# Nanobody variants against a GIY-YIG domain-containing protein

The target was a GIY-YIG domain-containing protein.

Target sequence: MFFCYIARCSDESLYVGSCADLRLREVRHNAGAGALYTKYRRPVRIVYSESFASRKDAVKREMQIKKWRREKKENLIKFGHPNGEINF

Starting nanobody, numbered sequentially rather than by an antibody scheme: QVQLQESGGGLVQPGGSLRLSCAASGFTIEYHHMSWVRQAPGEGREWVSSIGLYSGEPYYADSVKGRFTIARDNVKNTLYLLMDSLKSDDTAVYYCARRSPSTPRYDSWGQGTQVTVSS

Computed backbone of the complex, before any changes:
């Protein structure tokens, strides 16, 4: 399993990434071994994730979400949909 | 097998309080986005509150913010909704739901617990 995730940083900014292990990735970010952006914005908390069968699909989703405006990312975190809709 | 079971609903007067519980089995609640969703008679489903994975960051609908508190007990594998200052508009069946790890949908629901606020 692979994941696309959104992390909230100490300055309330959002970081979008992908990984094979959410727990390990969060630990690496908080150890300063994750990304330059998050290194100086610790602690970092993963607040949203999506799972994928392939790394390629997780990376594709990461690239898509990275381009979104803050509001769409926040809606995804809160509601599971970028427009604020809830899919039942 | 994934299962969710709500409890703690009931009849309460306006201004009263209730604590809803959602016992989870077949998965570890800490690793999933969990939500409370309600449905009033004749209405569609309404998102109430969510709690994020791991750190448990809480989110609330504007209609309940300041009155409701979502909480998670990872040892008991249980989700809670603490409801204060209840109003008649809060009357609904309250569902506990797990957000799918692979799609933007809820993939598991409890049967719901009725909350009725009336004088």
């Amino acid at each position: 399993m692979f994941f696309c995730y959104i992390a909230r940083c100490s300055d309330e900014s959002l970081y979008v990434g992908s990984c094979a292990d959410l727990r390990l990735r969060e630990v690496r970010h908080n150890a300063g071994a994750g990304a330059l952006y998050t290194k100086y914005r610790r602690p970092v908390r993963i607040v949203y994730s999506e799972s994928f069968a392939s790394r390629k699909d997780a990376v594709k989703r990461e690239m898509q979400i990275k381009k979104w405006r803050r509001e769409k990312k926040e809606n995804l975190i809160k509601f599971g949909h970028p427009n604020g809709e809830i899919n039942f | 097998q994934v299962q969710l079971q709500e409890s703690g609903g009931g009849l309460v007067q306006p201004g009263g309080s209730l604590r809803l519980s959602c016992a989870a089995s077949g998965f570890t609640i800490e690793y999933h986005h969990m939500s409370w969703v309600r449905q009033a008679p004749g209405e569609g489903r309404e998102w109430v509150s969510s709690i994020g994975l791991y750190s448990g960051e809480p989110y609330y609908a504007d209609s309940v913010k300041g009155r409701f508190t979502i909480a998670r007990d990872n040892v008991k594998n249980t989700l809670y909704l603490l409801m204060d200052s209840l109003k008649s508009d809060d009357t609904a069946v309250y569902y506990c739901a797990r957000r799918s790890p692979s799609t933007p949908r809820y993939d598991s629901w409890g049967q719901g617990t009725q909350v009725t606020v009336s004088s």

All structures and outcomes described here were predicted by computation, not measured.

## Step 1: H33L

Replacing His33 in the binder's CDR1 with leucine left predicted affinity about the same. The histidine had hydrogen-bonded to the backbone of target Val47 and rested against Tyr48, whereas leucine only grazed the target from Leu76 to Gly80. Binder Arg99 picked up contacts with Tyr48, which may have compensated. The starting design was retained.

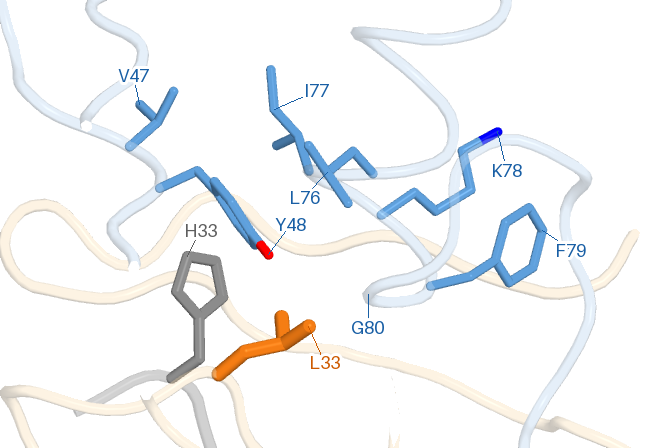
H33L near target Val47, Tyr48 and Leu76 to Gly80, with the old side chain gray, the new one orange and target residues blue. The close-ups each come from a single predicted structure, whose polar contacts are dashed; a bond that most other predictions lack is treated as absent in the text.

## Step 2: H33Y and P104G

Tyrosine at position 33, combined with glycine for Pro104 in CDR3, made no appreciable difference to the prediction. Tyr33 hydrogen-bonded to the backbone of target Ile77 and Lys78 instead of Val47, exchanging one polar anchor for another. Gly104 gave up the proline's faint contact with target Gly80 and Asn87. Neither replacement was kept.

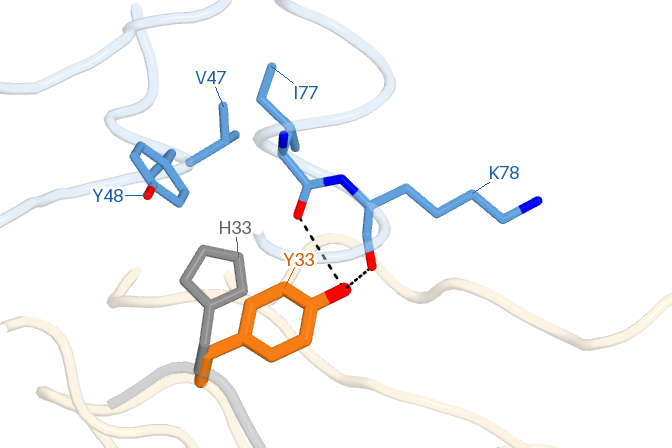
H33Y with target Val47, Tyr48, Ile77 and Lys78.

## Step 3: H33Y

On its own, H33Y came out behind the starting design in the prediction and was dropped. The complex could not be modelled reliably, so what replaced the histidine's contacts with target Val47 and Tyr48 was unknown. Comparison with step 2 suggested that Gly104 had helped accommodate the tyrosine, although the contacts did not show how.

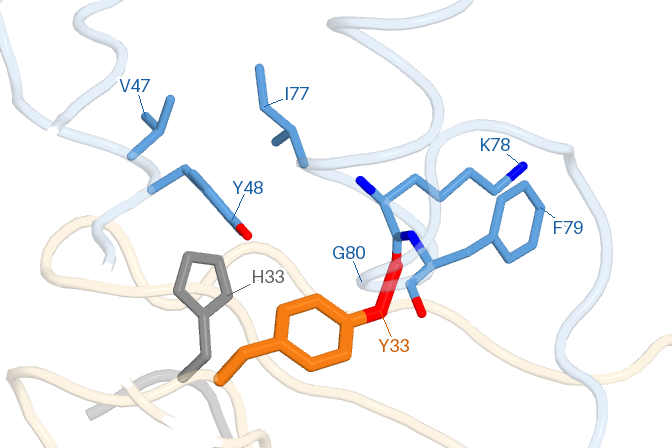
H33Y with target Val47, Tyr48 and Ile77 to Gly80.

## Step 4: Y59D

Aspartate in place of Tyr59 in CDR2 was predicted to destabilize the complex severely and was rejected. The tyrosine had hydrogen-bonded to target Arg8 and lain against Ile77 and Lys78. The variant gave no dependable structure, but a short, charged side chain would plausibly be a poor substitute for a ring covering nonpolar surface, even with basic residues nearby.

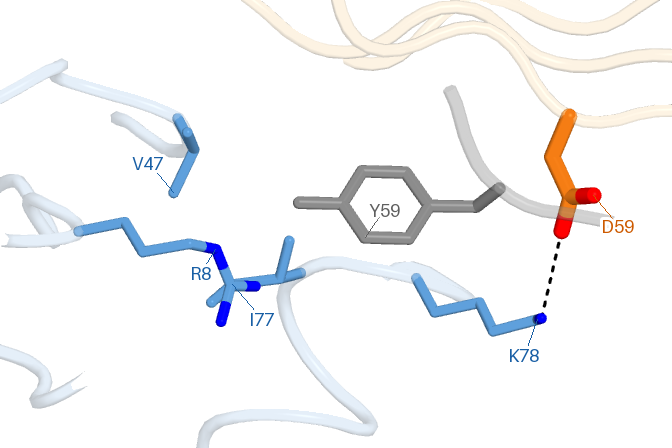
Y59D beside target Arg8, Val47, Ile77 and Lys78.

## Step 5: S50Y

Predicted affinity was lower when Ser50 in CDR2 became tyrosine, so serine stayed. It had made only glancing contact with target Lys78, and the tyrosine's placement was uncertain. One possible reading was that this position, despite contributing little contact, had no room for a large ring.

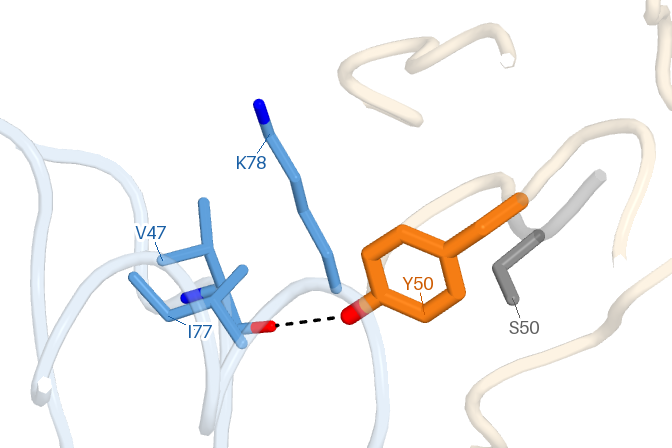
S50Y near target Val47, Ile77 and Lys78.

## Step 6: P104Y

Tyrosine at CDR3 position 104 was expected neither to help nor to hurt. Where proline had skimmed target Gly80 and Asn87, tyrosine hydrogen-bonded to target Arg61 and lay against His81 and Pro82. Binder Pro101, however, lost a backbone hydrogen bond to target Ser51, perhaps offsetting the gain. Proline was retained.

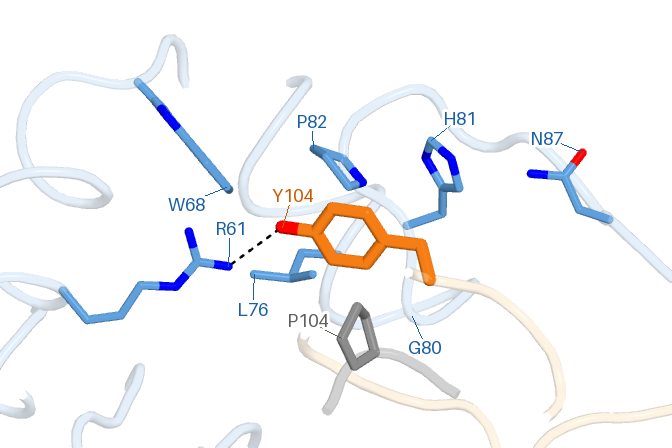
P104Y among target residues including Arg61, His81, Pro82 and Asn87.

## Step 7: H33W

With tryptophan at CDR1 position 33, the nanobody was expected to be a weaker binder than the starting design, which remained the best design so far. No trustworthy arrangement emerged to compare with the histidine's contacts at target Val47 and Tyr48. Both tyrosine and tryptophan had fallen behind as single replacements while leucine had not, suggesting that extra bulk was hard to accommodate without another change.

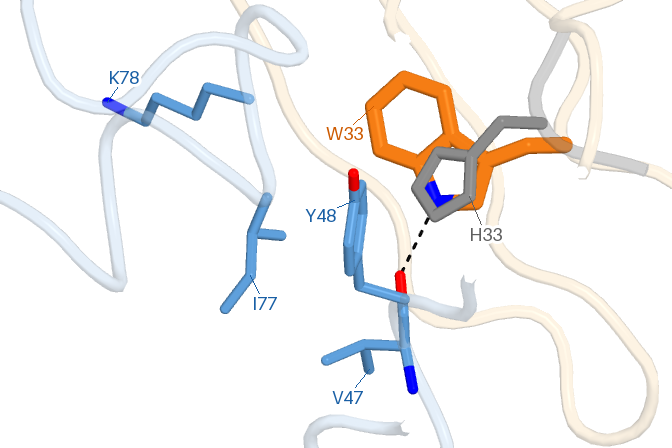
H33W with target Val47, Tyr48, Ile77 and Lys78.

## Step 8: G52Y

Tyrosine in place of Gly52 in CDR2 came out ahead in the prediction and gave the best design so far. Glycine had scarcely reached target Val47, while tyrosine lay along the target strand from Ile46 to Ser49 and hydrogen-bonded to Ser49. Binder Tyr54 also gained a hydrogen bond to target Glu26.

Covering the strand apparently outweighed the losses nearby, which included the contact of binder Leu53 with target Tyr48 and the salt bridge from binder Glu57 to target Arg8.

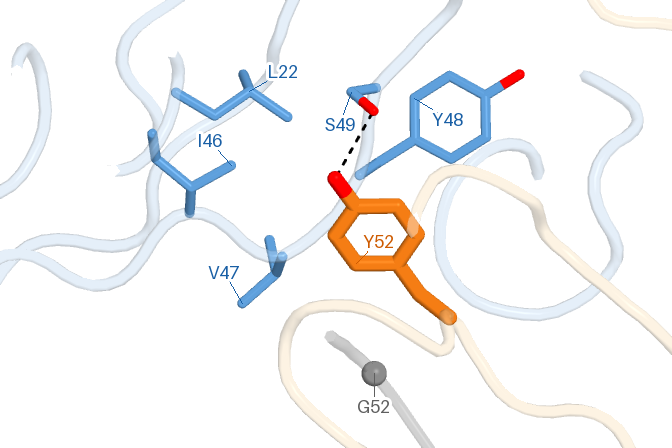
G52Y with target Leu22 and Ile46 to Ser49.

## Step 9: Y52I and R99Q

Isoleucine at position 52, together with glutamine for Arg99 in CDR3, made predicted affinity much lower than that of the Tyr52 design. The pair removed both the ring lying along the target strand and the arginine that had touched target Gly80 and hydrogen-bonded to its backbone. The new contacts could not be established, and the loss could not be assigned to either replacement. Both were discarded.

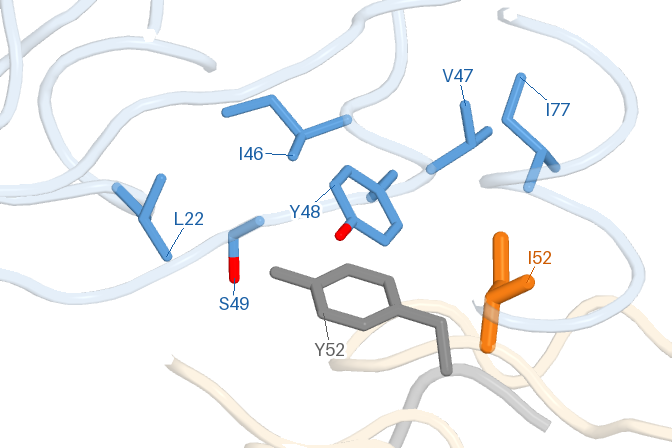
Y52I with target Leu22, Ile46 to Ser49 and Ile77.

## Step 10: Y52T

Threonine at position 52 was predicted to stabilize the complex greatly relative to tyrosine, and this variant became the best design so far. Thr52 itself rested only against target Val47. Its neighbours gained, however: binder Leu53 settled onto target Val47 and Tyr48, and binder Ser55 onto target Arg45.

A small, branched side chain may have supplied packing that glycine lacked while letting the loop sit closer than tyrosine allowed. The fit of the whole loop seemed to matter more than the reach of one residue.

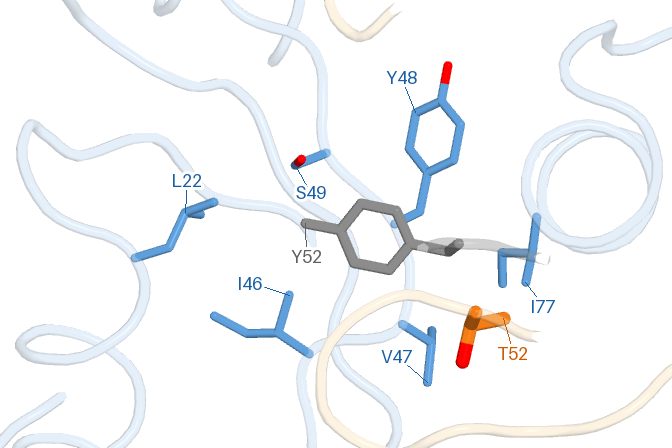
Y52T with target Leu22, Ile46 to Ser49 and Ile77.

## Step 11: Y54F and S55E

Predicted affinity was higher with phenylalanine for Tyr54 and glutamate for Ser55 in CDR2, and both were carried forward alongside Thr52. Phe54 preserved the tyrosine's contacts with target Leu22, Arg23 and Ile46 and added Glu26. Binder Leu53 also reached target Ile46, and binder Pro104 met target His81.

Glu55 had less contact with target Arg45 than serine had, though its negative charge may have suited that basic neighbourhood. Either packing or charge could have contributed, since the replacements came together.

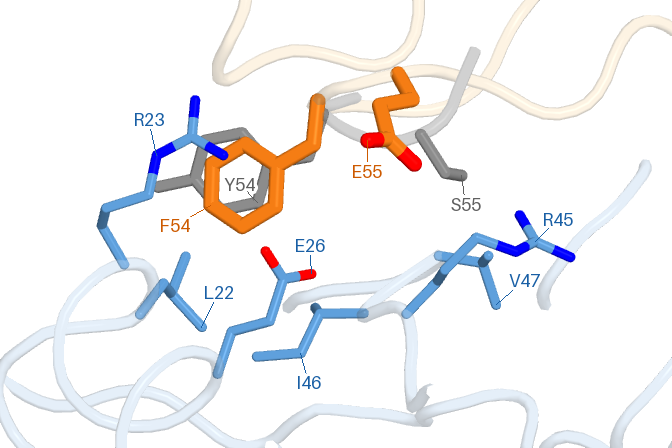
Y54F and S55E with target Leu22, Arg23, Glu26 and Arg45 to Val47.

## Step 12: Y106K

Lysine for Tyr106 in CDR3 was expected to hurt binding and was not adopted. The tyrosine had leaned on target Phe88, whereas lysine found no lasting partner. The binder also shifted on the target, separating its Trp47 from target Ile86 and its Leu53 from target Ile46 and Val47. New hydrogen bonds from CDR1 apparently did not make up for this, suggesting that the aromatic contact had helped set the binder's orientation.

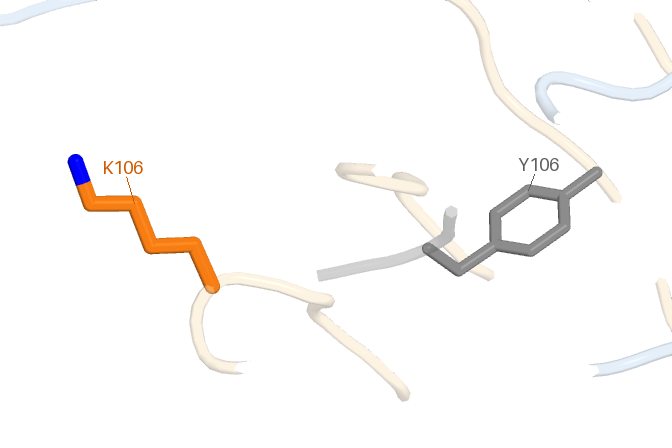
Y106K with the old binder laid onto the new pose and no target residue close enough to be drawn.

## Step 13: F54Y and Y59F

Restoring tyrosine at position 54 while changing Tyr59 to phenylalanine put the variant far behind the best design so far in the prediction. Tyr54 hydrogen-bonded to the backbone of target Arg23 but lacked the phenylalanine's contacts with Leu22 and Glu26. Phe59 covered target Ile77 and Lys78 just as tyrosine had. These modest differences in CDR2 did not explain so large a drop or single out either replacement, and neither was kept.

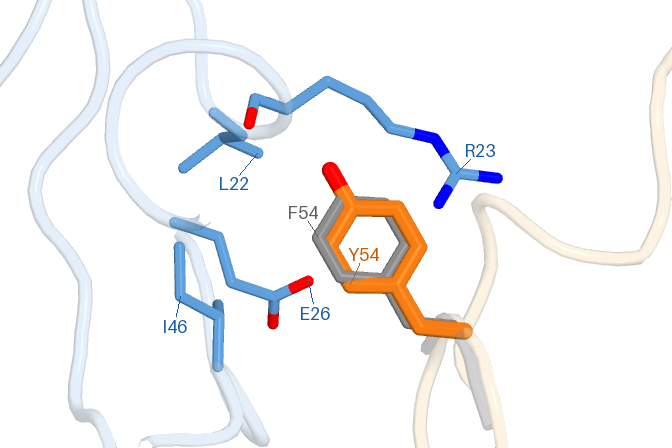
F54Y beside target Leu22, Arg23, Glu26 and Ile46.

## Step 14: P104G

The prediction was essentially unchanged by glycine at CDR3 position 104. The proline's packing against target His81 and its backbone hydrogen bond to Asn87 disappeared, while binder Pro101 and Ser102 formed new contacts around target Glu50 and Ser51. The loop seemed able to redistribute its contacts at little cost. Pro104 stayed.

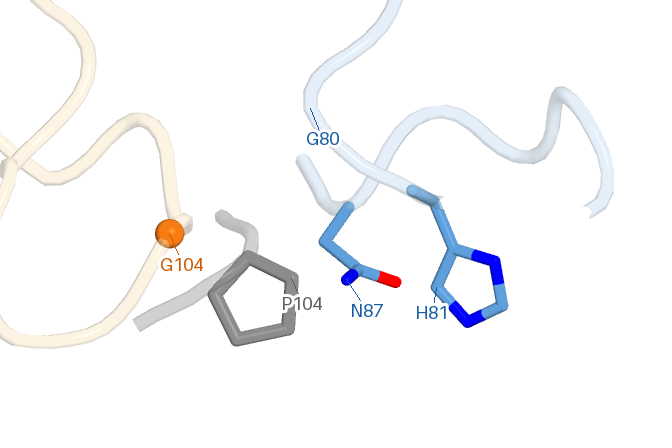
P104G near target Gly80, His81 and Asn87.

## Step 15: F54L

Leucine at CDR2 position 54 came out level with phenylalanine in the prediction. The smaller side chain held on to target Ile46 but no longer reached Leu22, Arg23 or Glu26. Meanwhile binder Glu55 formed a salt bridge with target Arg45, which may have balanced the lost packing. Phe54 was retained, although a ring did not appear essential.

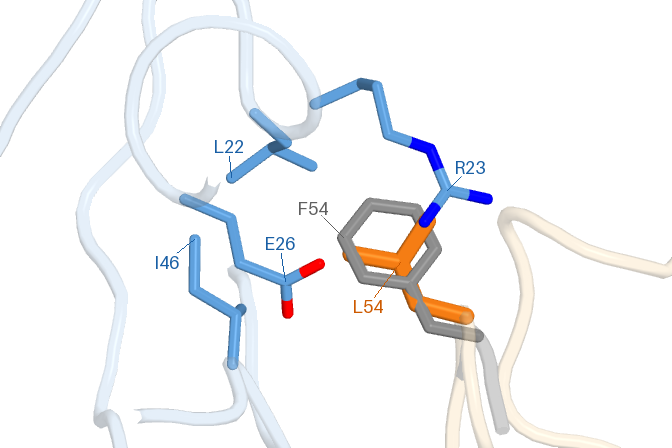
F54L beside target Leu22, Arg23, Glu26 and Ile46.

## Step 16: R105S

Exchanging Arg105 in CDR3 for serine had no clear effect on predicted affinity. Both residues merely brushed target Asn87, consistent with a peripheral position where length and charge mattered little. The replacement was not carried forward.

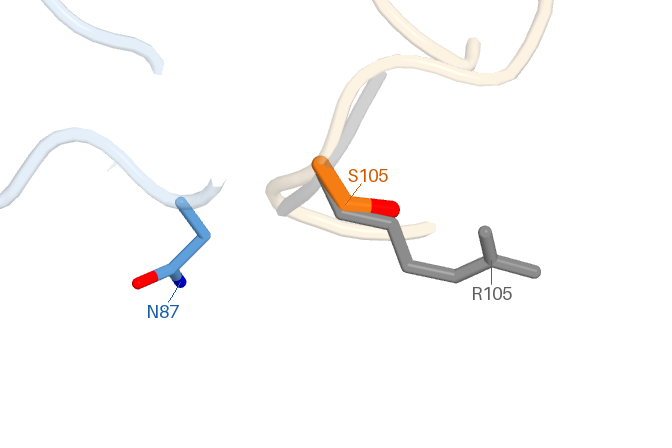
R105S near target Asn87.

## Step 17: Y31D and L53P

Aspartate for Tyr31 in CDR1, paired with proline for Leu53 in CDR2, was expected to give a much weaker binder. Asp31 formed a salt bridge with target Arg23, which the tyrosine had hardly reached. Pro53, however, kept only a trace of the leucine's packing along target Ile46 to Tyr48, and binder Phe54 lost contact with target Glu26. Lost strand coverage and proline's restricted backbone were plausible causes, but neither replacement was tested alone. Both were rejected.

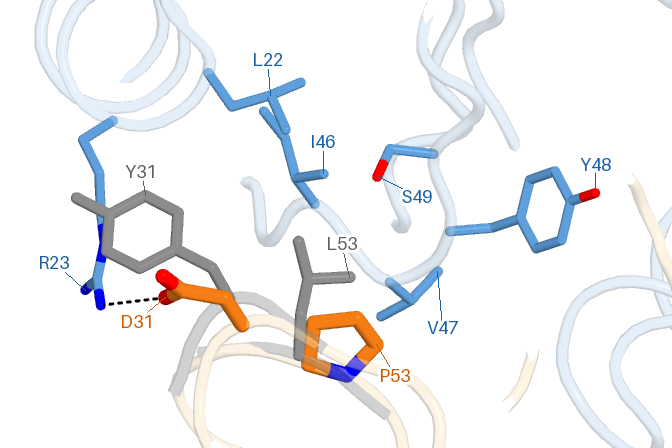
L53P and Y31D with target Leu22, Arg23 and Ile46 to Ser49.

## The best design overall

The variant from step 11 ranked best. It differed from the starting design by G52T, Y54F and S55E, its predicted affinity was much higher, and its interface was modelled with confidence.

Final sequence: QVQLQESGGGLVQPGGSLRLSCAASGFTIEYHHMSWVRQAPGEGREWVSSITLFEGEPYYADSVKGRFTIARDNVKNTLYLLMDSLKSDDTAVYYCARRSPSTPRYDSWGQGTQVTVSS

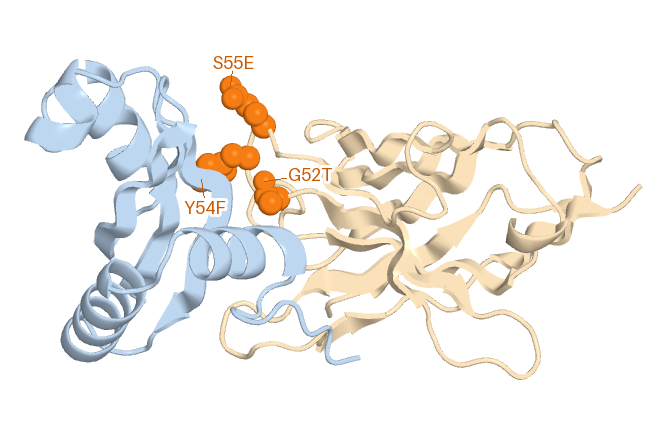
The whole final complex, with the target pale blue, the binder pale orange and the side chains that differ from the start as orange spheres.

## What this target wants from a binder

The predictions favored a CDR2 fitted closely to the target strand from Ile46 to Tyr48, with compact threonine at binder position 52 and leucine at 53. Position 54 suited a nonpolar side chain, either leucine or a phenylalanine that also reached the adjoining helix. Tyrosine at 59 covered target Ile77 and Lys78. Acidic residues lay beside the target's arginines, with binder Glu57 forming salt bridges to target Arg8 and Arg45, and binder Glu30 to target Arg23.

A second, largely nonpolar patch gathered binder Val37, Arg45, Tyr106 and Trp109 around target Phe88, while binder Trp47 lay against target Lys78, Phe79 and Ile86. Of these binder residues only Tyr106 was varied, and the ring was preferred to lysine. Elsewhere in CDR3, Arg99 met target Gly80 and Pro101 made backbone hydrogen bonds with target Ser51, whereas positions 104 and 105 tolerated change.

The predictions disfavored large rings introduced alone at 33 or 50, aspartate at 59 and lysine at 106. They also strongly disfavored Y52I with R99Q, F54Y with Y59F, and Y31D with L53P, though only as pairs. An added hydrogen bond or salt bridge was no assurance of higher predicted affinity, particularly when existing packing was lost.